Mutating a nanobody against a DUF4177 domain-containing protein

The target is a DUF4177 domain-containing protein from unclassified Chloroflexota: MVIKQDYGILTYYPGSETWVITFVSTTKEQNLEHRATASAGGVQEAVLEVLRLLGERGWEVFQVDGYIERDYPVYHLRRAVR

The starting nanobody, numbered sequentially rather than by an antibody scheme: EVQLVESGGGLVQPGGSLRLSCAASGFEDPIVNGAWFRQAPGKEREGVSGINTLLSSTYYADSVKGRFTISSDNAKNTVYLQMNSLRPEDTAVYYCARLNLWRPGYLSLDDVDYWGKGTLVTVSS

This is the structural model for those sequences.
């Protein structure tokens, strides 16, 4: 049986005074920009919290492209289409 | 079919209150990025308030801060706008909208992928 899946990409990069975490997906319904400050326990904690919230909505990380680029990791997420 | 249906509009005196509801149907998932826009006669449609239910984030235009409160009930797939201390300048058609992108700090017409048909709010003596 073939299960259709939605796909999403989470990335993050530094802004002027905040980190910007973005999530873009094939569904568009959960596309967002989120800003996190360095004083919020670092960008890694903010990224993990967004991933946790996405997990509550059925998203799972299946691949991370960590050091292919010189910038920041790219998280690849999938979710079964209901 | 995907629909956004507003209710709760009407005629109210200045200083009064109304609660708008926007019921969503036909969507595969509960609405994450909900918003209210309004359009007064002869004016451009403008953002009023927005909510992102993933981040628990809200937005309010300066003209409504402290008077309007946006909320949601995910189980009912419904977004609400509580409007208090209404003024004649709040008179407009209010539109429910779903955003295809949540942006902190503002609402843009270009981010809307679904509109409701609107509900009229008239604030008049």
């Amino acid at each position: 049986m073939v299960i259709k899946q939605d796909y999403g990409i989470l990335t993050y990069y530094p802004g002027s005074e905040t980190w910007v975490i973005t999530f873009v997906s094939t569904t568009k319904e959960q596309n967002l920009e989120h800003r996190a400050t360095a004083s919020a326990g670092g960008v890694q904690e903010a990224v993990l919290e967004v991933l946790r919230l996405l997990g509550e909505r059925g998203w799972e990380v299946f691949q991370v492209d960590g050091y292919i680029e010189r910038d920041y990791p790219v998280y690849h997420l999938r979710r079964a289409v209901r | 079919e995907v629909q956004l249906v507003e209710s709760g509009g009407g005629l109210v005196q200045p200083g009064g209150s109304l609660r708008l509801s926007c019921a969503a149907s036909g969507f595969e998932d509960p609405i994450v990025n909900g918003a209210w826009f309004r359009q007064a006669p002869g004016k451009e449609r403008e953002g009023v308030s927005g909510i992102n239910t993933l981040l628990s984030s809200t937005y309010y235009a300066d003209s409504v801060k402290g008077r309007f409160t946006i909320s949601s009930d995910n189980a009912k797939n419904t977004v609400y706008l509580q409007m208090n201390s209404l003024r004649p300048e709040d008179t407009a058609v209010y539109y429910c909208a779903r955003l295809n992108l949540w942006r902190p700090g503002y609402l843009s017409l270009d981010d809307v992928d679904y509109w409701g048909k609107g509900t009229l709010v008239t604030v008049s003596s």

All structures and outcomes here come from computational predictions of the interface, not from measurements.

1. Is the P30D mutant better than, worse than or tied with the starting nanobody? It is a predicted tie. Replacing Pro30 in the binder's CDR1 with aspartate adds a negative charge, but neither version docks convincingly, so there are no reliable contacts to compare. The starting design remains the reference.

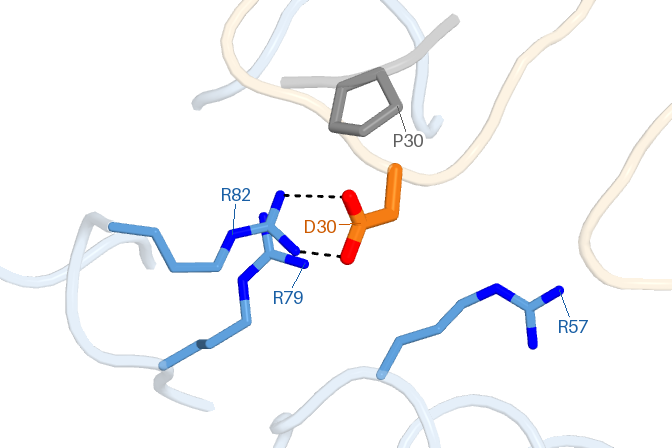
P30D near target Arg57, Arg79 and Arg82, with the old binder laid onto the new pose, the old side chain gray, the new one orange and target residues blue. Dashes in these pictures mark polar contacts in a single prediction; the description keeps to bonds found in a majority of the models.

2. Does binding drop when the binder carries E28D and L101W? No, it is predicted to climb. A credible complex now forms, with Trp101 in CDR3 lying against target Val24, Asn31, Leu32 and Glu33, while Asp28 in CDR1 makes no consistent contact. The broad indole ring plausibly covers this patch better than leucine can, although neither mutation is tested alone. This mutant becomes the reference.

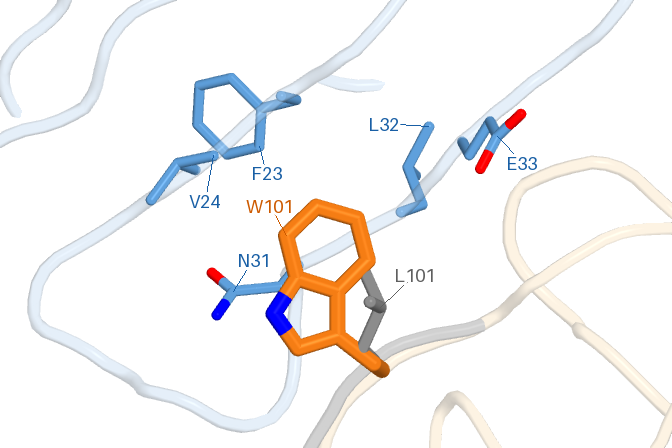
L101W beside target Phe23, Val24, Asn31, Leu32 and Glu33.

3. What happens to binding with P30D and W102F? It is expected to deteriorate. In the reference, binder Pro30 has no lasting contact, while Trp102 in CDR3 rests on target Leu32 and forms backbone-to-backbone hydrogen bonds with Asn31 and Glu33. The mutant has no dependable docking position. Shrinking the ring may be responsible, but the paired mutations leave that open. The reference stays.

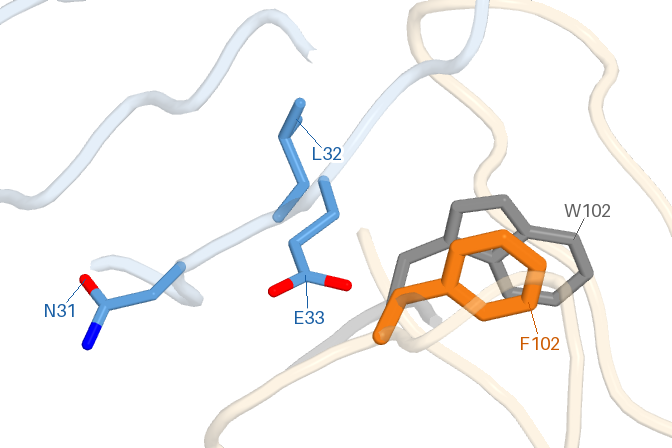
W102F with target Asn31, Leu32 and Glu33.

4. Would swapping in L54T and P104E be an upgrade? Yes, a predicted upgrade. In CDR2, binder Thr54 keeps leucine's packing against target Leu32, Leu53, Leu54 and Arg57, and adds a hydrogen bond to Arg57. In CDR3, Pro104 simply rested on target Glu33 and Arg35. Glu104 forms a backbone-to-backbone hydrogen bond with Glu33, packs against His34, and hydrogen-bonds to both His34 and the Arg35 backbone. Proline lacks a backbone NH, so replacing it may improve pairing with the target strand. Either mutation could contribute, and both enter the reference.

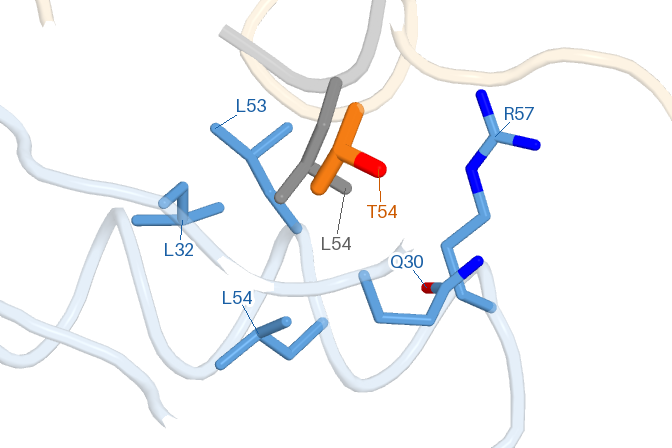
L54T among target Gln30, Leu32, Leu53, Leu54 and Arg57.

5. Is the N100F mutant better, worse or tied? Worse, by prediction. At this CDR3 position, asparagine and phenylalanine both lean on target Lys28, so the contacts do not explain the decline. A small polar side chain may simply suit this charged neighbour better. Binder Asn100 is kept.

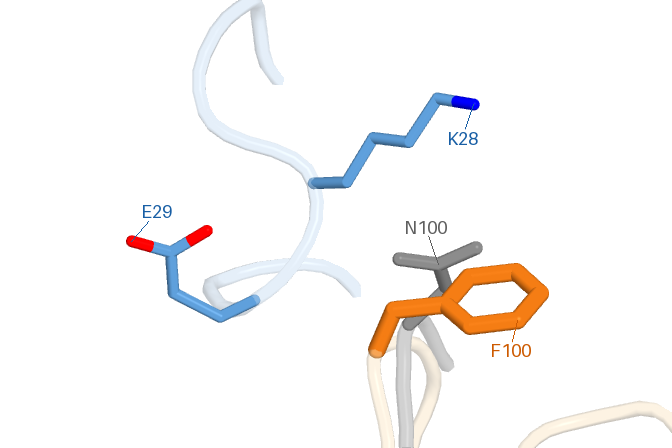
N100F next to target Lys28 and Glu29.

6. Does binding drop with R103S? Yes, predicted binding drops sharply. Arg103 in the binder's CDR3 forms a salt bridge with target Glu33. Serine has neither the charge nor the reach to replace it, and the mutant no longer docks reliably. This suggests that the charge pair helps anchor the loop, and Arg103 stays.

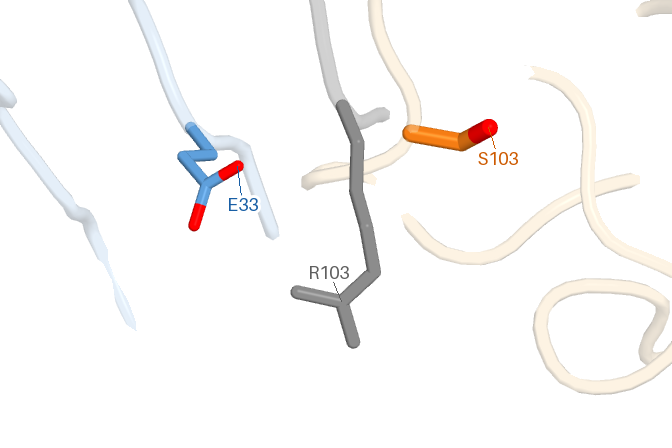
R103S and target Glu33, with the mutant laid onto the earlier design's pose.

7. What happens to binding when the binder carries P30Y? It is expected to stay about level. Binder Pro30 only grazes target Arg82, whereas tyrosine packs against target Arg57 and hydrogen-bonds to it. These added contacts bring no clear computed benefit, and the reference is unchanged.

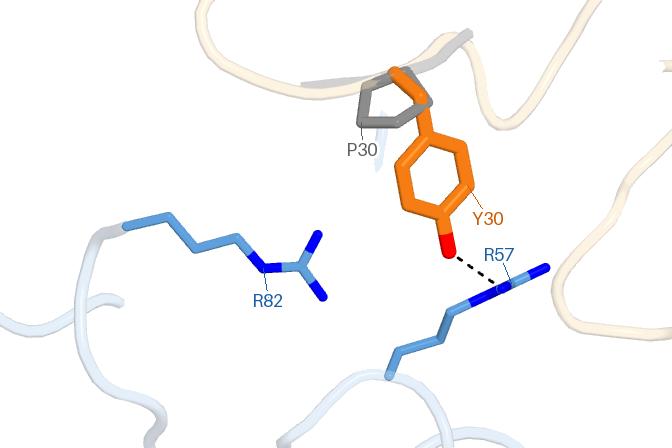
P30Y with target Arg57 and Arg82.

8. Would T53S with T54W be an upgrade? No, the prediction is a large downgrade. Both CDR2 threonines hydrogen-bond to target Arg57, Thr53 through its backbone as well, and Thr54 nestles against target Leu32, Leu53 and Leu54. The mutant has no credible docked arrangement. Tryptophan may be too bulky here, but serine's missing methyl group could also matter. Both threonines remain.

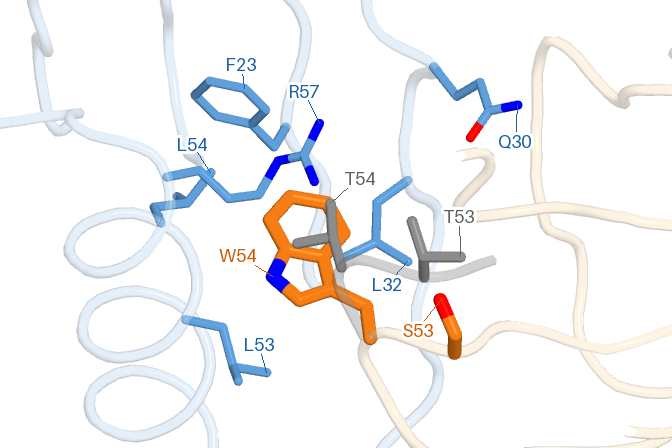
T53S and T54W with target Leu32, Leu53, Leu54 and Arg57.

9. On the current reference, is P30D better, worse or tied? It is predicted to be better. Binder Pro30's glancing contact with target Arg82 gives way to an equally light one between Asp30 and target Arg57. Binder Arg103 gains packing on target Glu33, while binder Thr53 loses its backbone hydrogen bond to Arg57. These shifts offer no clear explanation. A negative charge near arginines may help once the rest of the interface is established, which would fit the lack of benefit in earlier mutants. Asp30 joins the reference.

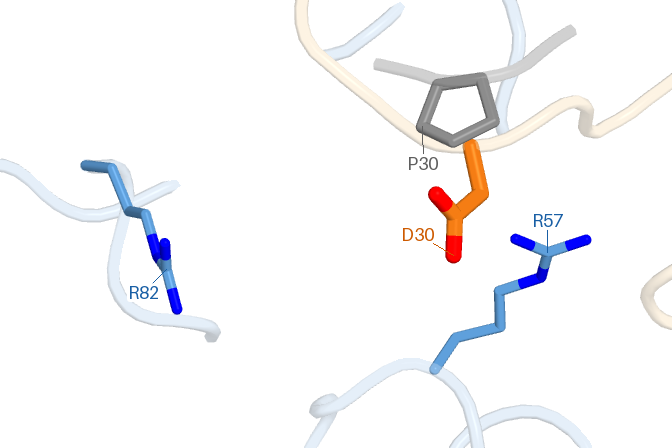
P30D near target Arg57 and Arg82.

10. Does binding drop with L55V? Yes, it drops in the model. Leu55 in CDR2 contacts target Leu32 and His34, while the shorter valine touches His34 and Leu53 instead. Binder Trp101 and Glu104 gain packing on target Glu33 and Arg35, respectively, but the Arg103 salt bridge and Glu104's hydrogen bond to the Arg35 backbone disappear. Leucine's shape may help seat the neighbouring CDR3, and it is retained.

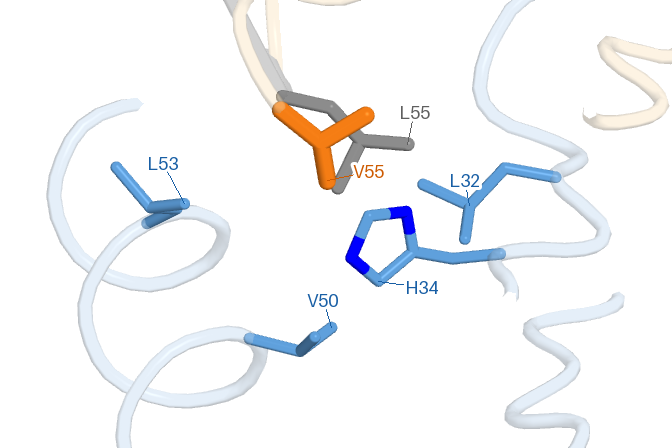
L55V among target Leu32, His34, Val50 and Leu53.

11. What happens to binding with L109E? It is predicted to hold roughly level. Neither leucine nor glutamate at this CDR3 position keeps in contact with the target, so the new charge presumably has no partner there. The reference keeps Leu109.

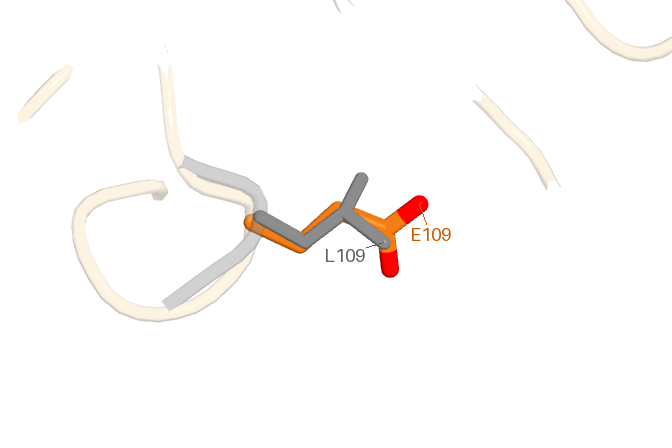
L109E, with no target residue close enough to be drawn.

12. Would W102F alone be an upgrade? No, a predicted downgrade. Phenylalanine preserves the backbone hydrogen bonds with target Asn31 and Glu33 but loses tryptophan's packing on Leu32. Binder Thr54 also loses its hydrogen bond to target Arg57. New contacts, including a hydrogen bond from binder Asn33 to the target Asn31 backbone, do not compensate. The larger ring seems to matter for reaching Leu32, and Trp102 stays.

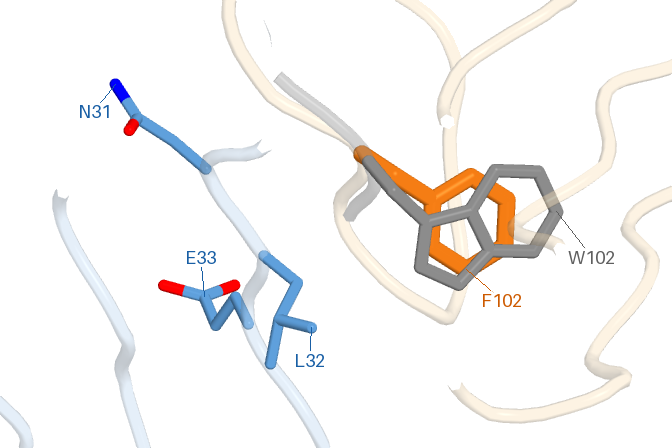
W102F beside target Asn31, Leu32 and Glu33.

13. Is the mutant with T54L and L55V better, worse or tied? The prediction says worse. Leucine at binder position 54 gains contact with target Leu54, but gives up threonine's packing on Leu32 and its hydrogen bond to Arg57. Binder Val55 keeps leucine's partners, target Leu32 and His34, yet binder Glu104 again loses its hydrogen bond to the Arg35 backbone. Since L55V is unfavorable alone, the cost of T54L is uncertain. Neither is adopted.

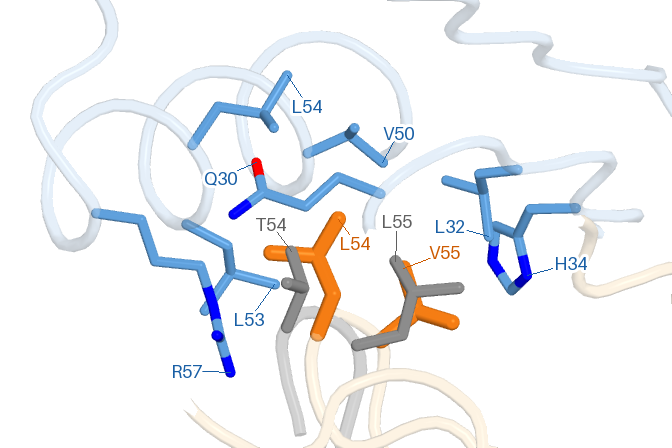
T54L and L55V with target Leu32, His34, Leu53, Leu54 and Arg57.

14. Does binding drop with D29Y? Yes, computed binding falls. Asp29 in CDR1 has no steady partner, and tyrosine merely brushes target Glu29, Val81 and Arg82. Packing on target Glu33 passes from binder Arg103 to Trp101. The contacts say little about the cause, though losing a negative charge near Arg82 could contribute. Binder Asp29 remains.

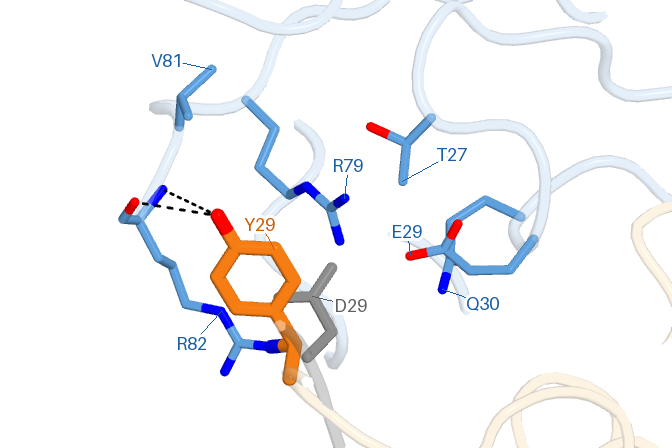
D29Y near target Glu29, Val81 and Arg82.

15. What happens to binding with V32D? It is expected to deteriorate. Val32 in CDR1 sits against target Gln30. Aspartate keeps that contact, adding a hydrogen bond to Gln30 and a salt bridge with target Arg57. Elsewhere, binder Asn100 leaves target Lys28, and binder Asp113 pairs with that lysine but comes close to the like-charged target Glu29. Repulsion and the cost of stripping water from aspartate may outweigh the new bonds. Val32 is kept.

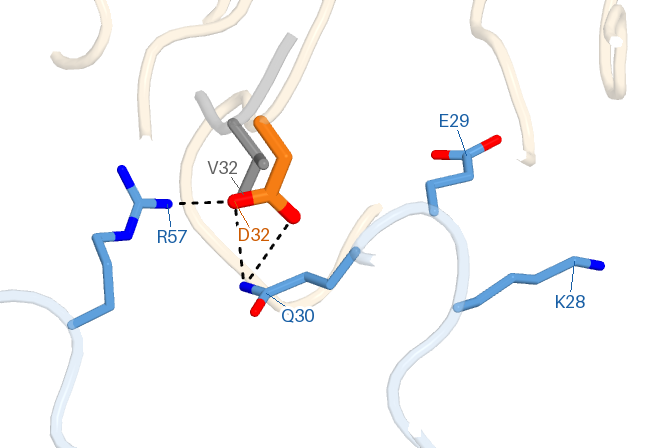
V32D with target Lys28, Glu29, Gln30 and Arg57.

16. Would S56G with W102F be an upgrade? No, it is modelled as a downgrade. Neither serine nor glycine at CDR2 position 56 makes steady contact. Binder Phe102 again keeps its backbone bonds but misses target Leu32, and gains elsewhere, including a salt bridge between binder Asp29 and target Arg82, do not rescue it. W102F alone could account for the decline, so glycine's effect is unclear. The reference stands.

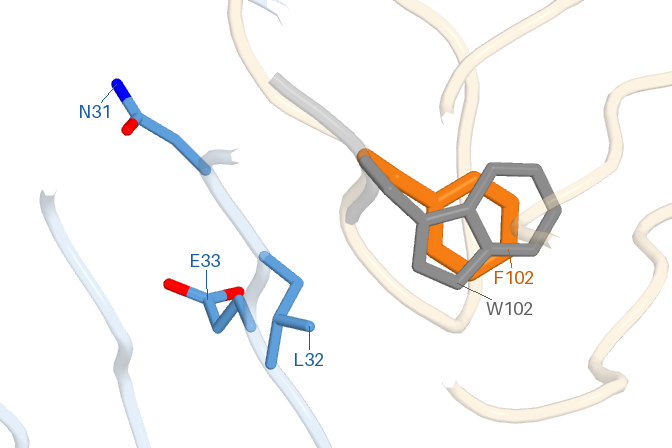
W102F alongside target Asn31, Leu32 and Glu33.

The best design overall is mutant 9, carrying E28D, P30D, L54T, L101W and P104E. It is predicted to bind far better than the starting nanobody, with moderate confidence in the modelled interface.

Its sequence is: EVQLVESGGGLVQPGGSLRLSCAASGFDDDIVNGAWFRQAPGKEREGVSGINTTLSSTYYADSVKGRFTISSDNAKNTVYLQMNSLRPEDTAVYYCARLNWWREGYLSLDDVDYWGKGTLVTVSS

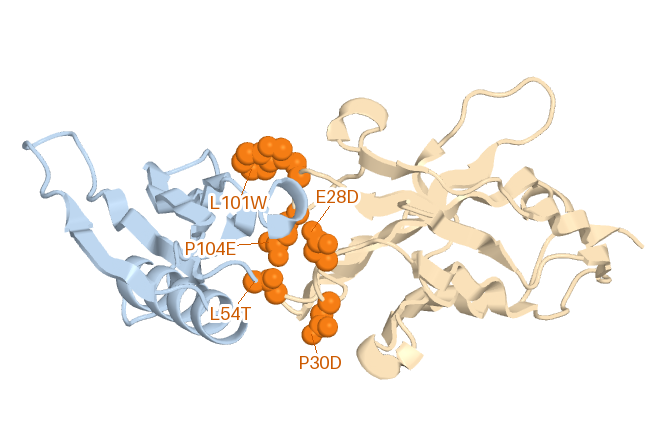
The whole final complex, with the target pale blue, the binder pale orange and side chains that differ from the start as orange spheres.

What does this target want from a binder? The predictions favor a CDR3 that pairs along the target from Asn31 to Arg35, using the backbone at binder positions 102 and 104. They favor tryptophans at 101 and 102 to cover the patch around target Val24 and Leu32, and a long, positive arginine at 103 to meet target Glu33. Glutamate at 104 supplies hydrogen bonding at target His34, though its benefit, like those of Trp101 and Thr54, is only seen alongside another mutation.

In CDR2, the predictions favor compact threonines at 53 and 54 that hydrogen-bond to target Arg57, and leucine at 55 against target Leu32 and His34. Around the edge, they favor aspartates at binder positions 29 and 30, the Ile31 backbone bonding to target Arg57, valine at 32 against target Gln30, and asparagine at 100 against target Lys28.

They argue against shortening binder residues 55, 102 or 103, putting aromatic rings at 29 or 100, introducing a negative charge at 32, or combining serine at 53 with tryptophan at 54. Extra hydrogen bonds and salt bridges do not by themselves guarantee better predicted binding.